Scientist: Our target is a SWIM-type domain-containing protein from Macrococcus, possibly a single domain of it: MNWRSYFKPIILERGKMYCEDDLVEVTYIDKTSINTIVYGTEDYEVEIENIDTDDMTMICDCPYALNDNYCKHIAASMMVFEELEGTVQKTNKKKQNKN

The starting nanobody, numbered sequentially along its chain, is: QVQLVESGGGSVQAGGSLRLSCAASGSTFNIVVMGWYRQAPGKQRELVAAIFSSGRTYYADFVKGRFTISRDNAKNTVYLQMNSLKPEDTAVYYCKAKKRGSLGPGQPEKYWGQGTQVTVSS

Predicted starting complex, target first:
């Protein structure tokens, strides 16, 4: 996955903190998609589709994302996706905890 | 391609109301969010309100319950009901739509209307 390159380093760090604080609730996940609710001062919905394709889309209803920026809520949701899909792909009991 | 046409702008006295409309035409089937932005002279464009295909809405803090965004899916039209208007609301109001699709990885296709002027006199 090359998705981290779209985000500023500080945004990635903030997204990581959301994941570490268990503030990302998964509402849907499959092999290429994840939908979440990300909890904070305000709660925001995230929808990410077609992961690992040229048609990947990343949508969040927070104001920063509505202004066409890559937000911490999307970053947090991608980190959760990697953890959950990486865990499924690594059935040999290797836990993938992304920082 | 999507075309957005705003209407409903005009002049009104403070405390008055206006209803803006944004009609979408063309390939509208994958629009995932539509919203209203405004730009006053010499200021940056700012988000006012948005509505998602799910029905979920967003309002900027300065709206304070004075504006309501809604959608008529049959007409592919989004409305902004603007009540209790203040002189500070004077701006060009732009409609924006985002489609699911790619202009590049991670970014949906984006479309802007040409804007409609709202003028609120004290």
């Amino acid at each position: 996955m090359n998705w981290r390159s779209y985000f500023k380093p500080i945004i990635l760090e903030r997204g990581k903190m959301y994941c570490e604080d268990d503030l990302v609730e998964v509402t849907y996940i499959d092999k290429t998609s994840i939908n979440t609710i990300v909890y904070g001062t305000e709660d925001y919905e995230v929808e990410i589709e077609n992961i690992d394709t040229d048609d990947m889309t990343m949508i969040c209803d927070c104001p920063y994302a509505l202004n066409d920026n890559y937000c911490k809520h999307i970053a947090a949701s991608m980190m959760v996706f990697e953890e959950l899909e990486g865990t499924v792909q690594k059935t040999n009991k290797k836990k993938q905890n992304k920082n | 391609q999507v075309q957005l046409v705003e209407s409903g702008g005009g002049s009104v006295q403070a405390g008055g109301s206006l209803r803006l409309s944004c009609a979408a035409s063309g390939s509208t089937f994958n629009i995932v969010v539509m919203g209203w932005y405004r730009q006053a002279p010499g200021k940056q464009r700012e988000l006012v309100a948005a509505i998602f295909s799910s029905g979920r809405t967003y309002y900027a803090d300065f709206v304070k319950g004075r504006f309501t965004i809604s959608r008529d899916n049959a007409k592919n039209t989004v409305y902004l009901q603007m009540n209790s208007l203040k002189p500070e609301d004077t701006a060009v109001y732009y409609c924006k739509a985002k489609k699911r699709g790619s202009l590049g990885p991670g970014q949906p296709e984006k479309y802007w209307g040409q804007g409609t002027q709202v003028t609120v006199s004290s």

What does the site look like?

Colleague: All the structures and binding effects here are computed, not measured. The nanobody's Leu47, Ala50, Phe52 and Tyr58 gather around target Leu66, while its arginines and lysines meet acidic target residues, including Glu45, Glu47, Glu49 and Asp68. Its CDR3 loop runs beside the target stretch from Asp54 to Ile59 and reaches Tyr6 and Tyr70.

Scientist: With that as the parent sequence, does V32L in CDR1 improve, impair or maintain binding?

Colleague: It likely impairs it severely. Binder Val32 rests against target Ile59, and with leucine no reliable binding arrangement emerges. The longer side chain may not fit among these particular neighbours.

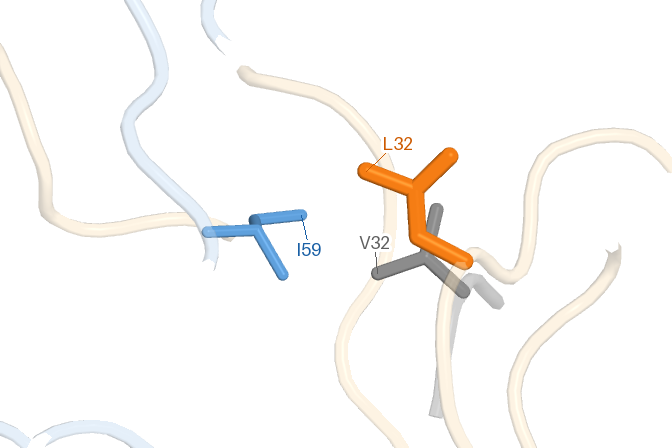
V32L beside target Ile59, with the old side chain gray, the new one orange and target residues blue. The close-ups each come from a single predicted structure, whose polar contacts are dashed; the text counts only contacts that most of the models share.

Scientist: Would swapping the parent for the candidate with T28I, R100K and Q107F improve our hit?

Colleague: No, a large setback is predicted. Binder Thr28 has no lasting contact, but Arg100 forms salt bridges with target Glu47 and Glu49, and Gln107 hydrogen-bonds to target Tyr70. Phenylalanine cannot supply that bond, although the candidate's placement is uncertain and no single mutation can be blamed.

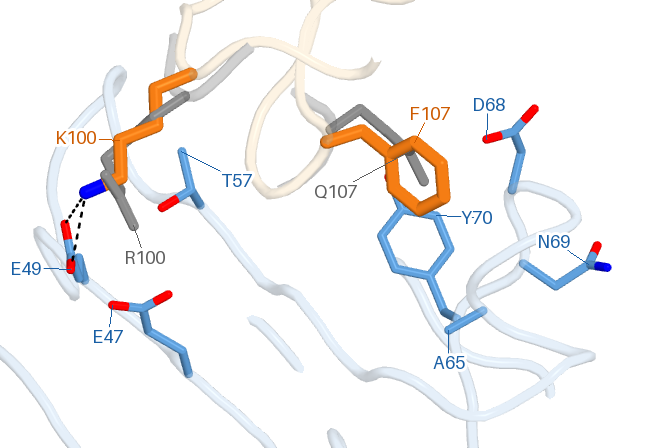
Q107F and R100K, with target residues including Glu47, Glu49 and Tyr70.

Scientist: Is it correct that A50W, K98Y and P105Y together outperform the parent?

Colleague: No, they are predicted to underperform badly. Binder Ala50 lies against target Leu66, Lys98 pairs with target Asp68, and Pro105 touches target Tyr6. Bulky aromatics could crowd these spots, but there is no dependable model of the complex to confirm it.

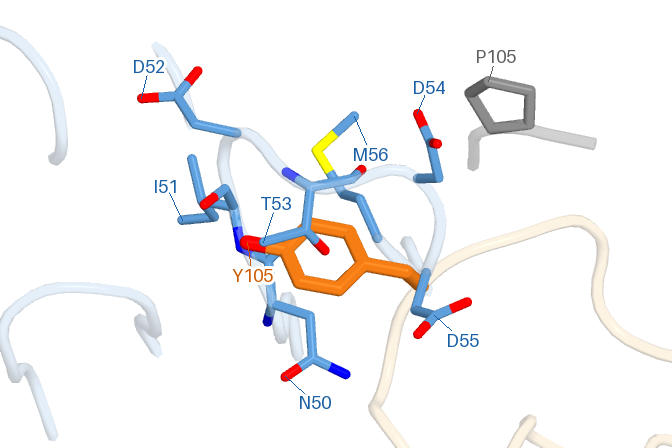
P105Y overlaid on the parent's pose, with target residues Asn50 through Met56.

Scientist: What is your estimate for V33I?

Colleague: It likely impairs binding. Binder Val33 only grazes target Leu66, and the isoleucine candidate cannot be placed reliably, so the contacts don't explain the loss.

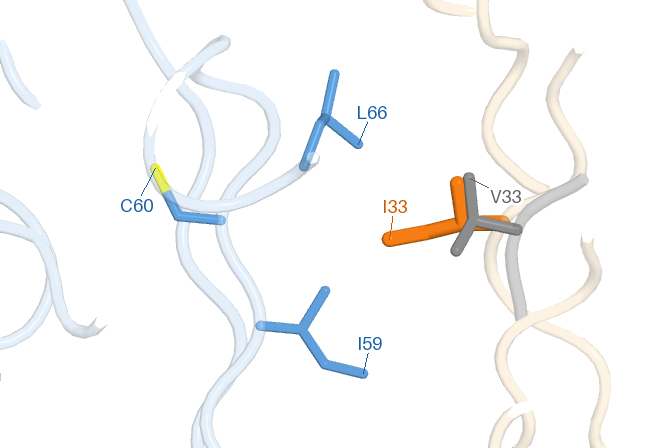
V33I with target Ile59, Cys60 and Leu66.

Scientist: Would moving to G106N in CDR3 help?

Colleague: No, expect a major setback. Binder Gly106 hydrogen-bonds backbone to backbone with target Met56, and the candidate has no clear docking position. Glycine may allow a close approach or a loop shape that other residues disturb.

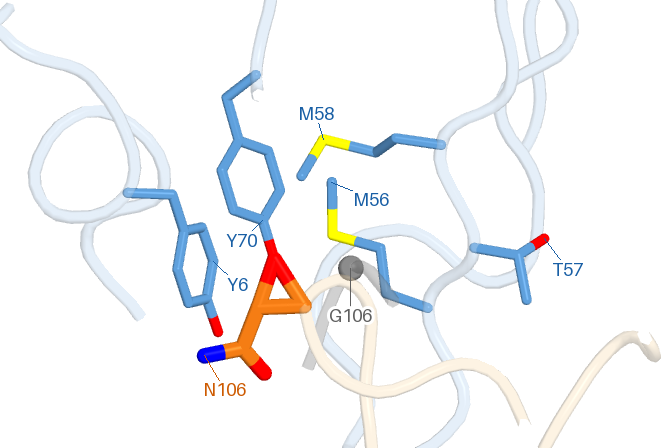
G106N with target Tyr6, Met56, Thr57, Met58 and Tyr70.

Scientist: Does R100M outperform the parent?

Colleague: No, its predicted binding is far weaker. Methionine keeps a long side chain but cannot form arginine's salt bridges with target Glu47 and Glu49. The resulting complex is uncertain, though I infer that this acidic patch favors a positive charge.

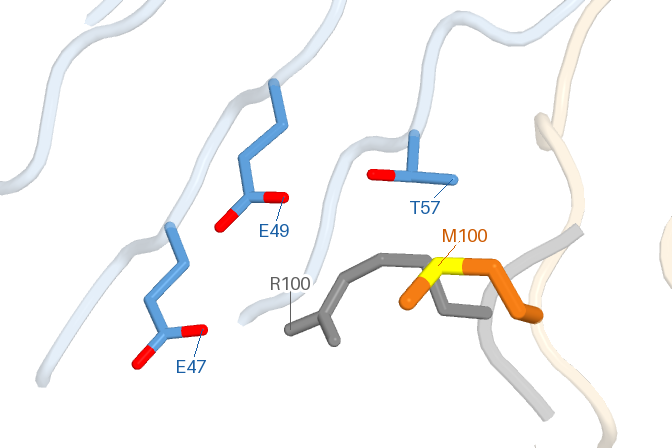
R100M with target Glu47, Glu49 and Thr57.

Scientist: How would Y58F, R100G and G106V together affect binding?

Colleague: They likely impair it. Phenylalanine retains the ring that meets target Pro63 and Leu66, but binder position 100 loses its charge and position 106 gains a branched side chain near target Met56. Their effects can't be separated, and no trustworthy arrangement appears.

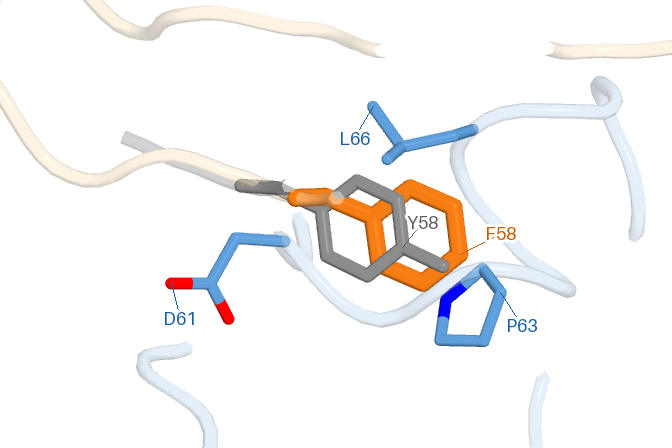
Y58F with target Asp61, Pro63 and Leu66.

Scientist: Would G101E give us a better hit?

Colleague: No, it is predicted to be a lateral change, so the parent stays. Both glycine and glutamate only brush target Thr57. Elsewhere, binder Lys110 loses its salt bridge to target Asp68, which suggests that pairing is dispensable.

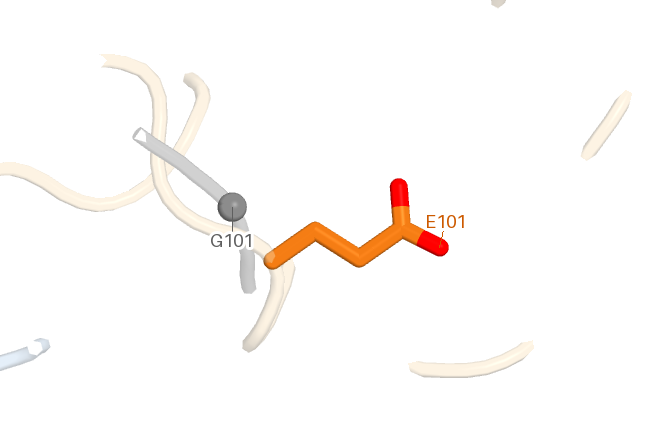
G101E, with no target residue near enough to draw.

Scientist: Is it fair to say that F52H, G106D and Q107L beat the parent?

Colleague: No, they are expected to fall far behind. Binder Phe52 covers target Asp61 and Leu66, Gly106 bonds to target Met56, and Gln107 to target Tyr70. A more polar ring, an added acid or the missing amide could each hurt, but the candidate's contacts remain unresolved.

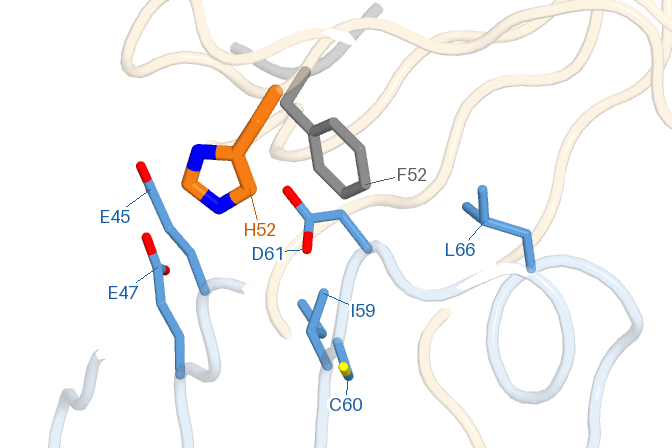
F52H with target residues including Ile59, Asp61 and Leu66.

Scientist: Does S102D improve, impair or maintain binding?

Colleague: It likely impairs it sharply. Binder Ser102 hydrogen-bonds to the backbone of target Asp54. Aspartate lacks serine's donor hydroxyl and may be repelled by target Asp54 and Asp55, though no convincing complex is available to check.

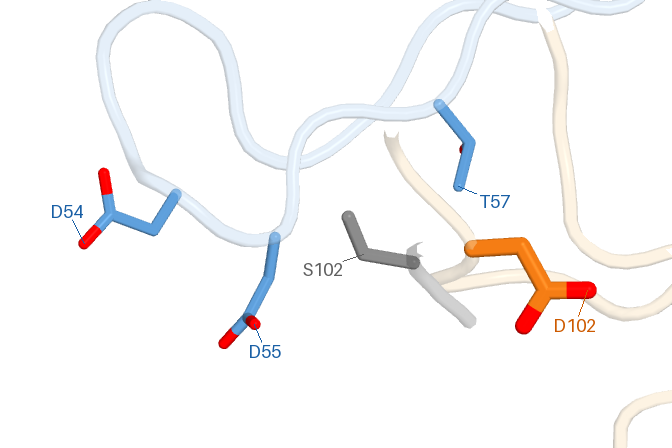
S102D with target Asp54, Asp55 and Thr57.

Scientist: Would switching to V32L, K98M and P108L improve our hit?

Colleague: Yes, a large improvement is predicted, and this becomes the parent sequence. Binder Val32 and Pro108 lean on target Ile59, whereas both leucines settle against target Thr57. Met98 gives up lysine's bonds to target Ala65 and Asp68. Binder Pro105 gains packing with target Asp54 and Met56 and a backbone hydrogen bond to Tyr6, while Gln107 loses its packing against target Tyr70 and Lys110 its salt bridge.

Since V32L alone fares so poorly, its effect appears to depend on its partners. CDR3 may be reseating itself, but no one mutation earns the credit.

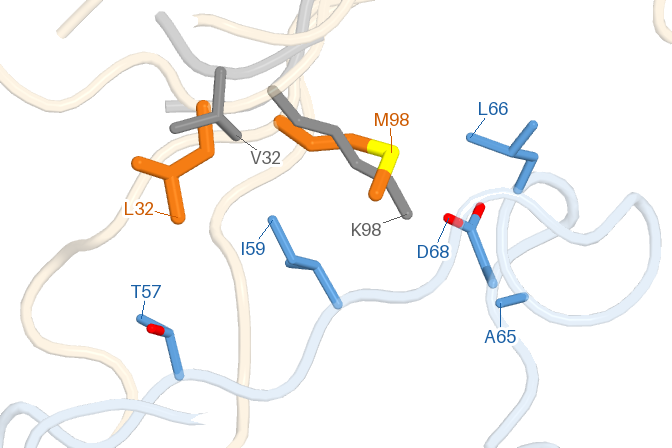
K98M and V32L with target Thr57, Ile59, Ala65, Leu66 and Asp68.

Scientist: Does adding F52L, G104S and G106P outperform this parent?

Colleague: No, it is predicted to underperform. Binder Leu52 keeps target Ile59 and Asp61 but loses Cys60 and Leu66, and Ser104 finds no stable partner. Pro106 nestles against target Tyr6, Met56 and Met58, yet glycine's hydrogen bonds to target Met56 and Tyr70 disappear. Proline has no backbone NH to donate, which may contribute.

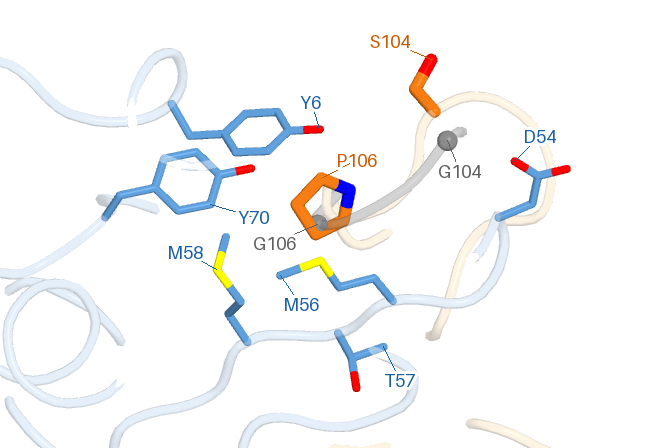
G106P and G104S with target residues including Tyr6, Asp54, Met56 and Met58.

Scientist: What do you estimate for R100K alone?

Colleague: It likely improves binding, and it joins the parent sequence. Binder Arg100 pairs with target Glu49 and touches Thr57, while lysine lies against target Asp55 and Thr57 without a salt bridge. Given the methionine result, my inference is that positive charge still helps, and the slimmer lysine suits the loop's present position.

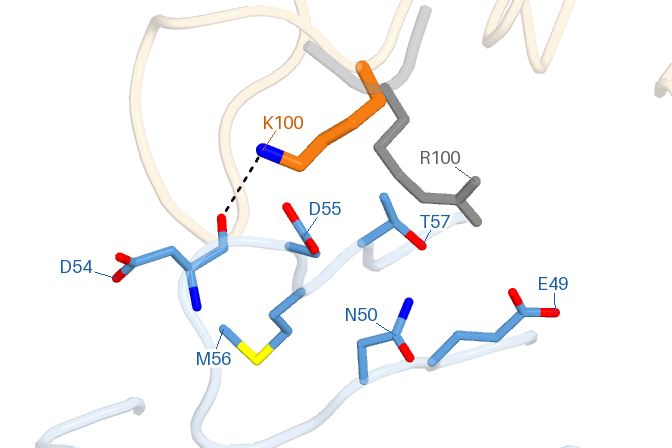
R100K with target residues including Glu49, Asp55 and Thr57.

Scientist: Would F52M be a step up?

Colleague: No, a sideways move is predicted, and phenylalanine stays. Methionine preserves the packing against target Ile59, Cys60 and Asp61, though not Leu66. A flexible hydrophobic chain seems able to replace much of the ring.

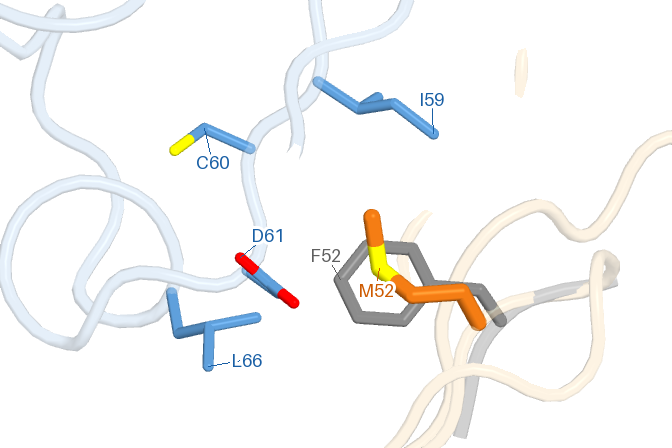
F52M with target Ile59, Cys60, Asp61 and Leu66.

Scientist: Is it correct that K110P binds better than the parent?

Colleague: No, its modelled binding is weaker. Binder Lys110 rests on target Asp68, which proline scarcely reaches. Binder Leu32 gains target Ile59, and Pro105 shifts from target Asp54 and Met56 toward Tyr6 and Tyr70, so proline's rigid backbone may alter the wider loop.

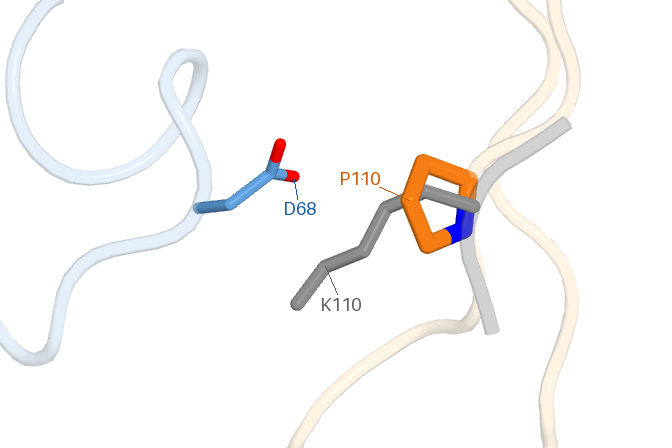
K110P beside target Asp68.

Scientist: Estimate the effect of M98N, P105K and Q107F.

Colleague: They likely impair binding greatly. Binder Asn98 gains a hydrogen bond to target Asp68, and Phe107 gains packing with target Tyr70. Lys105 engages target Tyr6 but loses proline's contacts with target Met1, Asp54 and Met56. That loss may outweigh the gains, though it isn't tested alone.

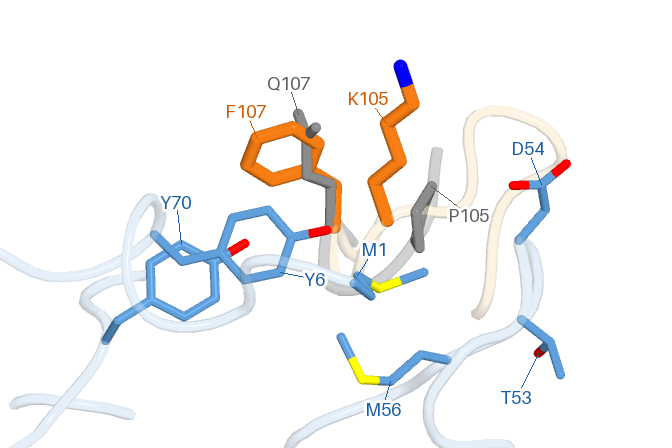
P105K and Q107F with target residues including Met1, Tyr6, Met56 and Tyr70.

Scientist: Would trading the parent for R56L, Y58F and G106D help?

Colleague: No, it is a large predicted setback. Binder Leu56 still touches the target but forfeits arginine's salt bridges to target Glu45, Glu47 and Asp61. Phe58 packs as tyrosine does. Asp106 keeps the backbone bonds and adds hydrogen bonds to target Met58 and Tyr70, while binder Pro105 loses target Asp54. Removing positive charge and adding negative charge plausibly costs more on this acidic surface than the new bonds repay.

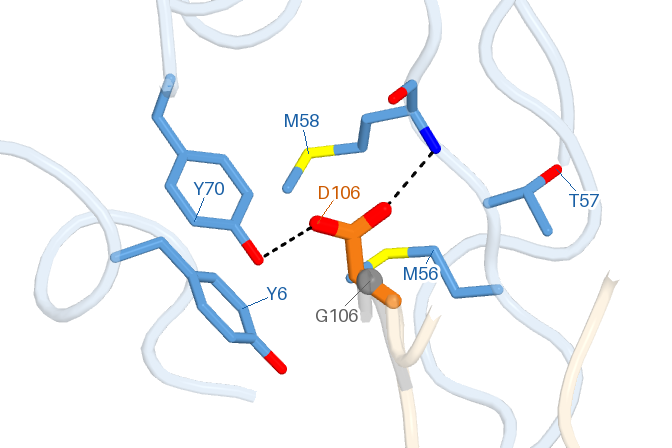
G106D with target Tyr6, Met56, Thr57, Met58 and Tyr70.

Scientist: Does G104I outperform the parent?

Colleague: No, it is expected to underperform. Binder Gly104 skims target Asp54, and isoleucine holds no contact. Binder Lys100 also loses target Asp55, and Gly106 its bond to target Tyr70, so glycine may help by letting the loop position its neighbours.

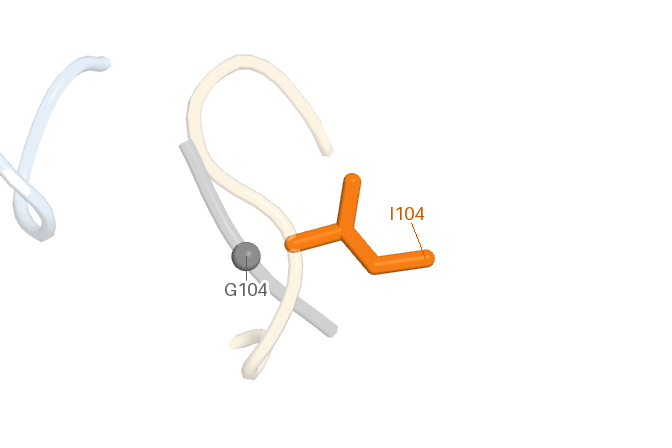
G104I, with no target residue within drawing range.

Scientist: Do K100R, Q107R and K110P improve, impair or maintain binding?

Colleague: They likely impair it severely. Binder Arg100 keeps target Thr57 but loses Asp55, Arg107 stays as marginal as glutamine, and Pro110 hardly meets target Asp68, although binder Arg56 gains packing with target Asp61. Arginine at 100 and proline at 110 each fare worse than lysine in single comparisons, so their costs may add up.

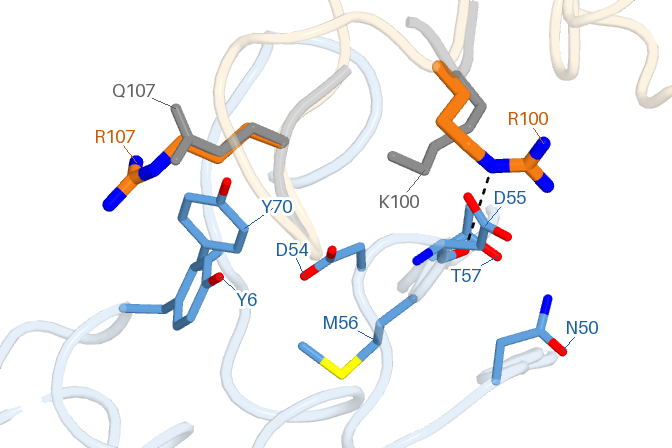
K100R and Q107R with target residues including Tyr6, Asp55, Thr57 and Tyr70.

Scientist: Which candidate is best overall?

Colleague: The one carrying V32L, K98M, R100K and P108L. It has a confidently modelled interface and is predicted to bind far better than the start: QVQLVESGGGSVQAGGSLRLSCAASGSTFNILVMGWYRQAPGKQRELVAAIFSSGRTYYADFVKGRFTISRDNAKNTVYLQMNSLKPEDTAVYYCKAMKKGSLGPGQLEKYWGQGTQVTVSS

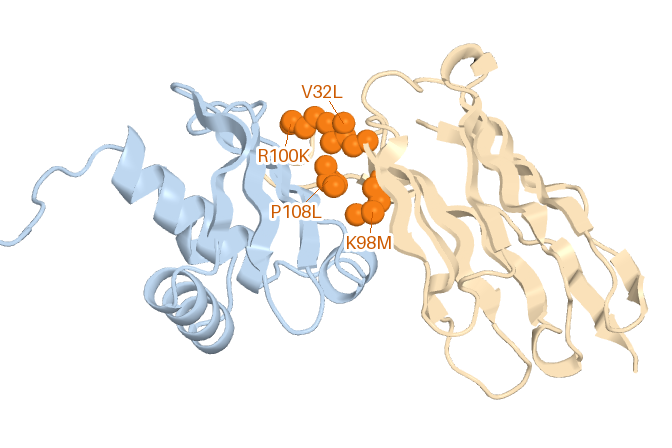
The final complex, with the target pale blue, the binder pale orange and side chains that differ from the start as orange spheres.

Scientist: So what does this target want from a binder?

Colleague: The predictions favor a hydrophobic cover over target Ile59, Pro63 and Leu66, supplied by binder Leu47, Ala50, Tyr58 and phenylalanine or methionine at 52. Binder Tyr37 and Lys96 hydrogen-bond to the target's Leu66 backbone. Positive side chains at binder positions 56, 96, 100 and 110 face the target's acids, with lysine preferred at 100 in the final setting.

They also favor binder Leu32 and Leu108 against target Thr57, taken together with Met98, and a CDR3 that keeps Ser102, Gly104, Pro105 and Gly106. They argue against replacing those glycines, putting aspartate at 102 or proline at 110, or removing the charge at 100. Extra contacts alone do not ensure better predicted binding when charge or loop shape changes with them.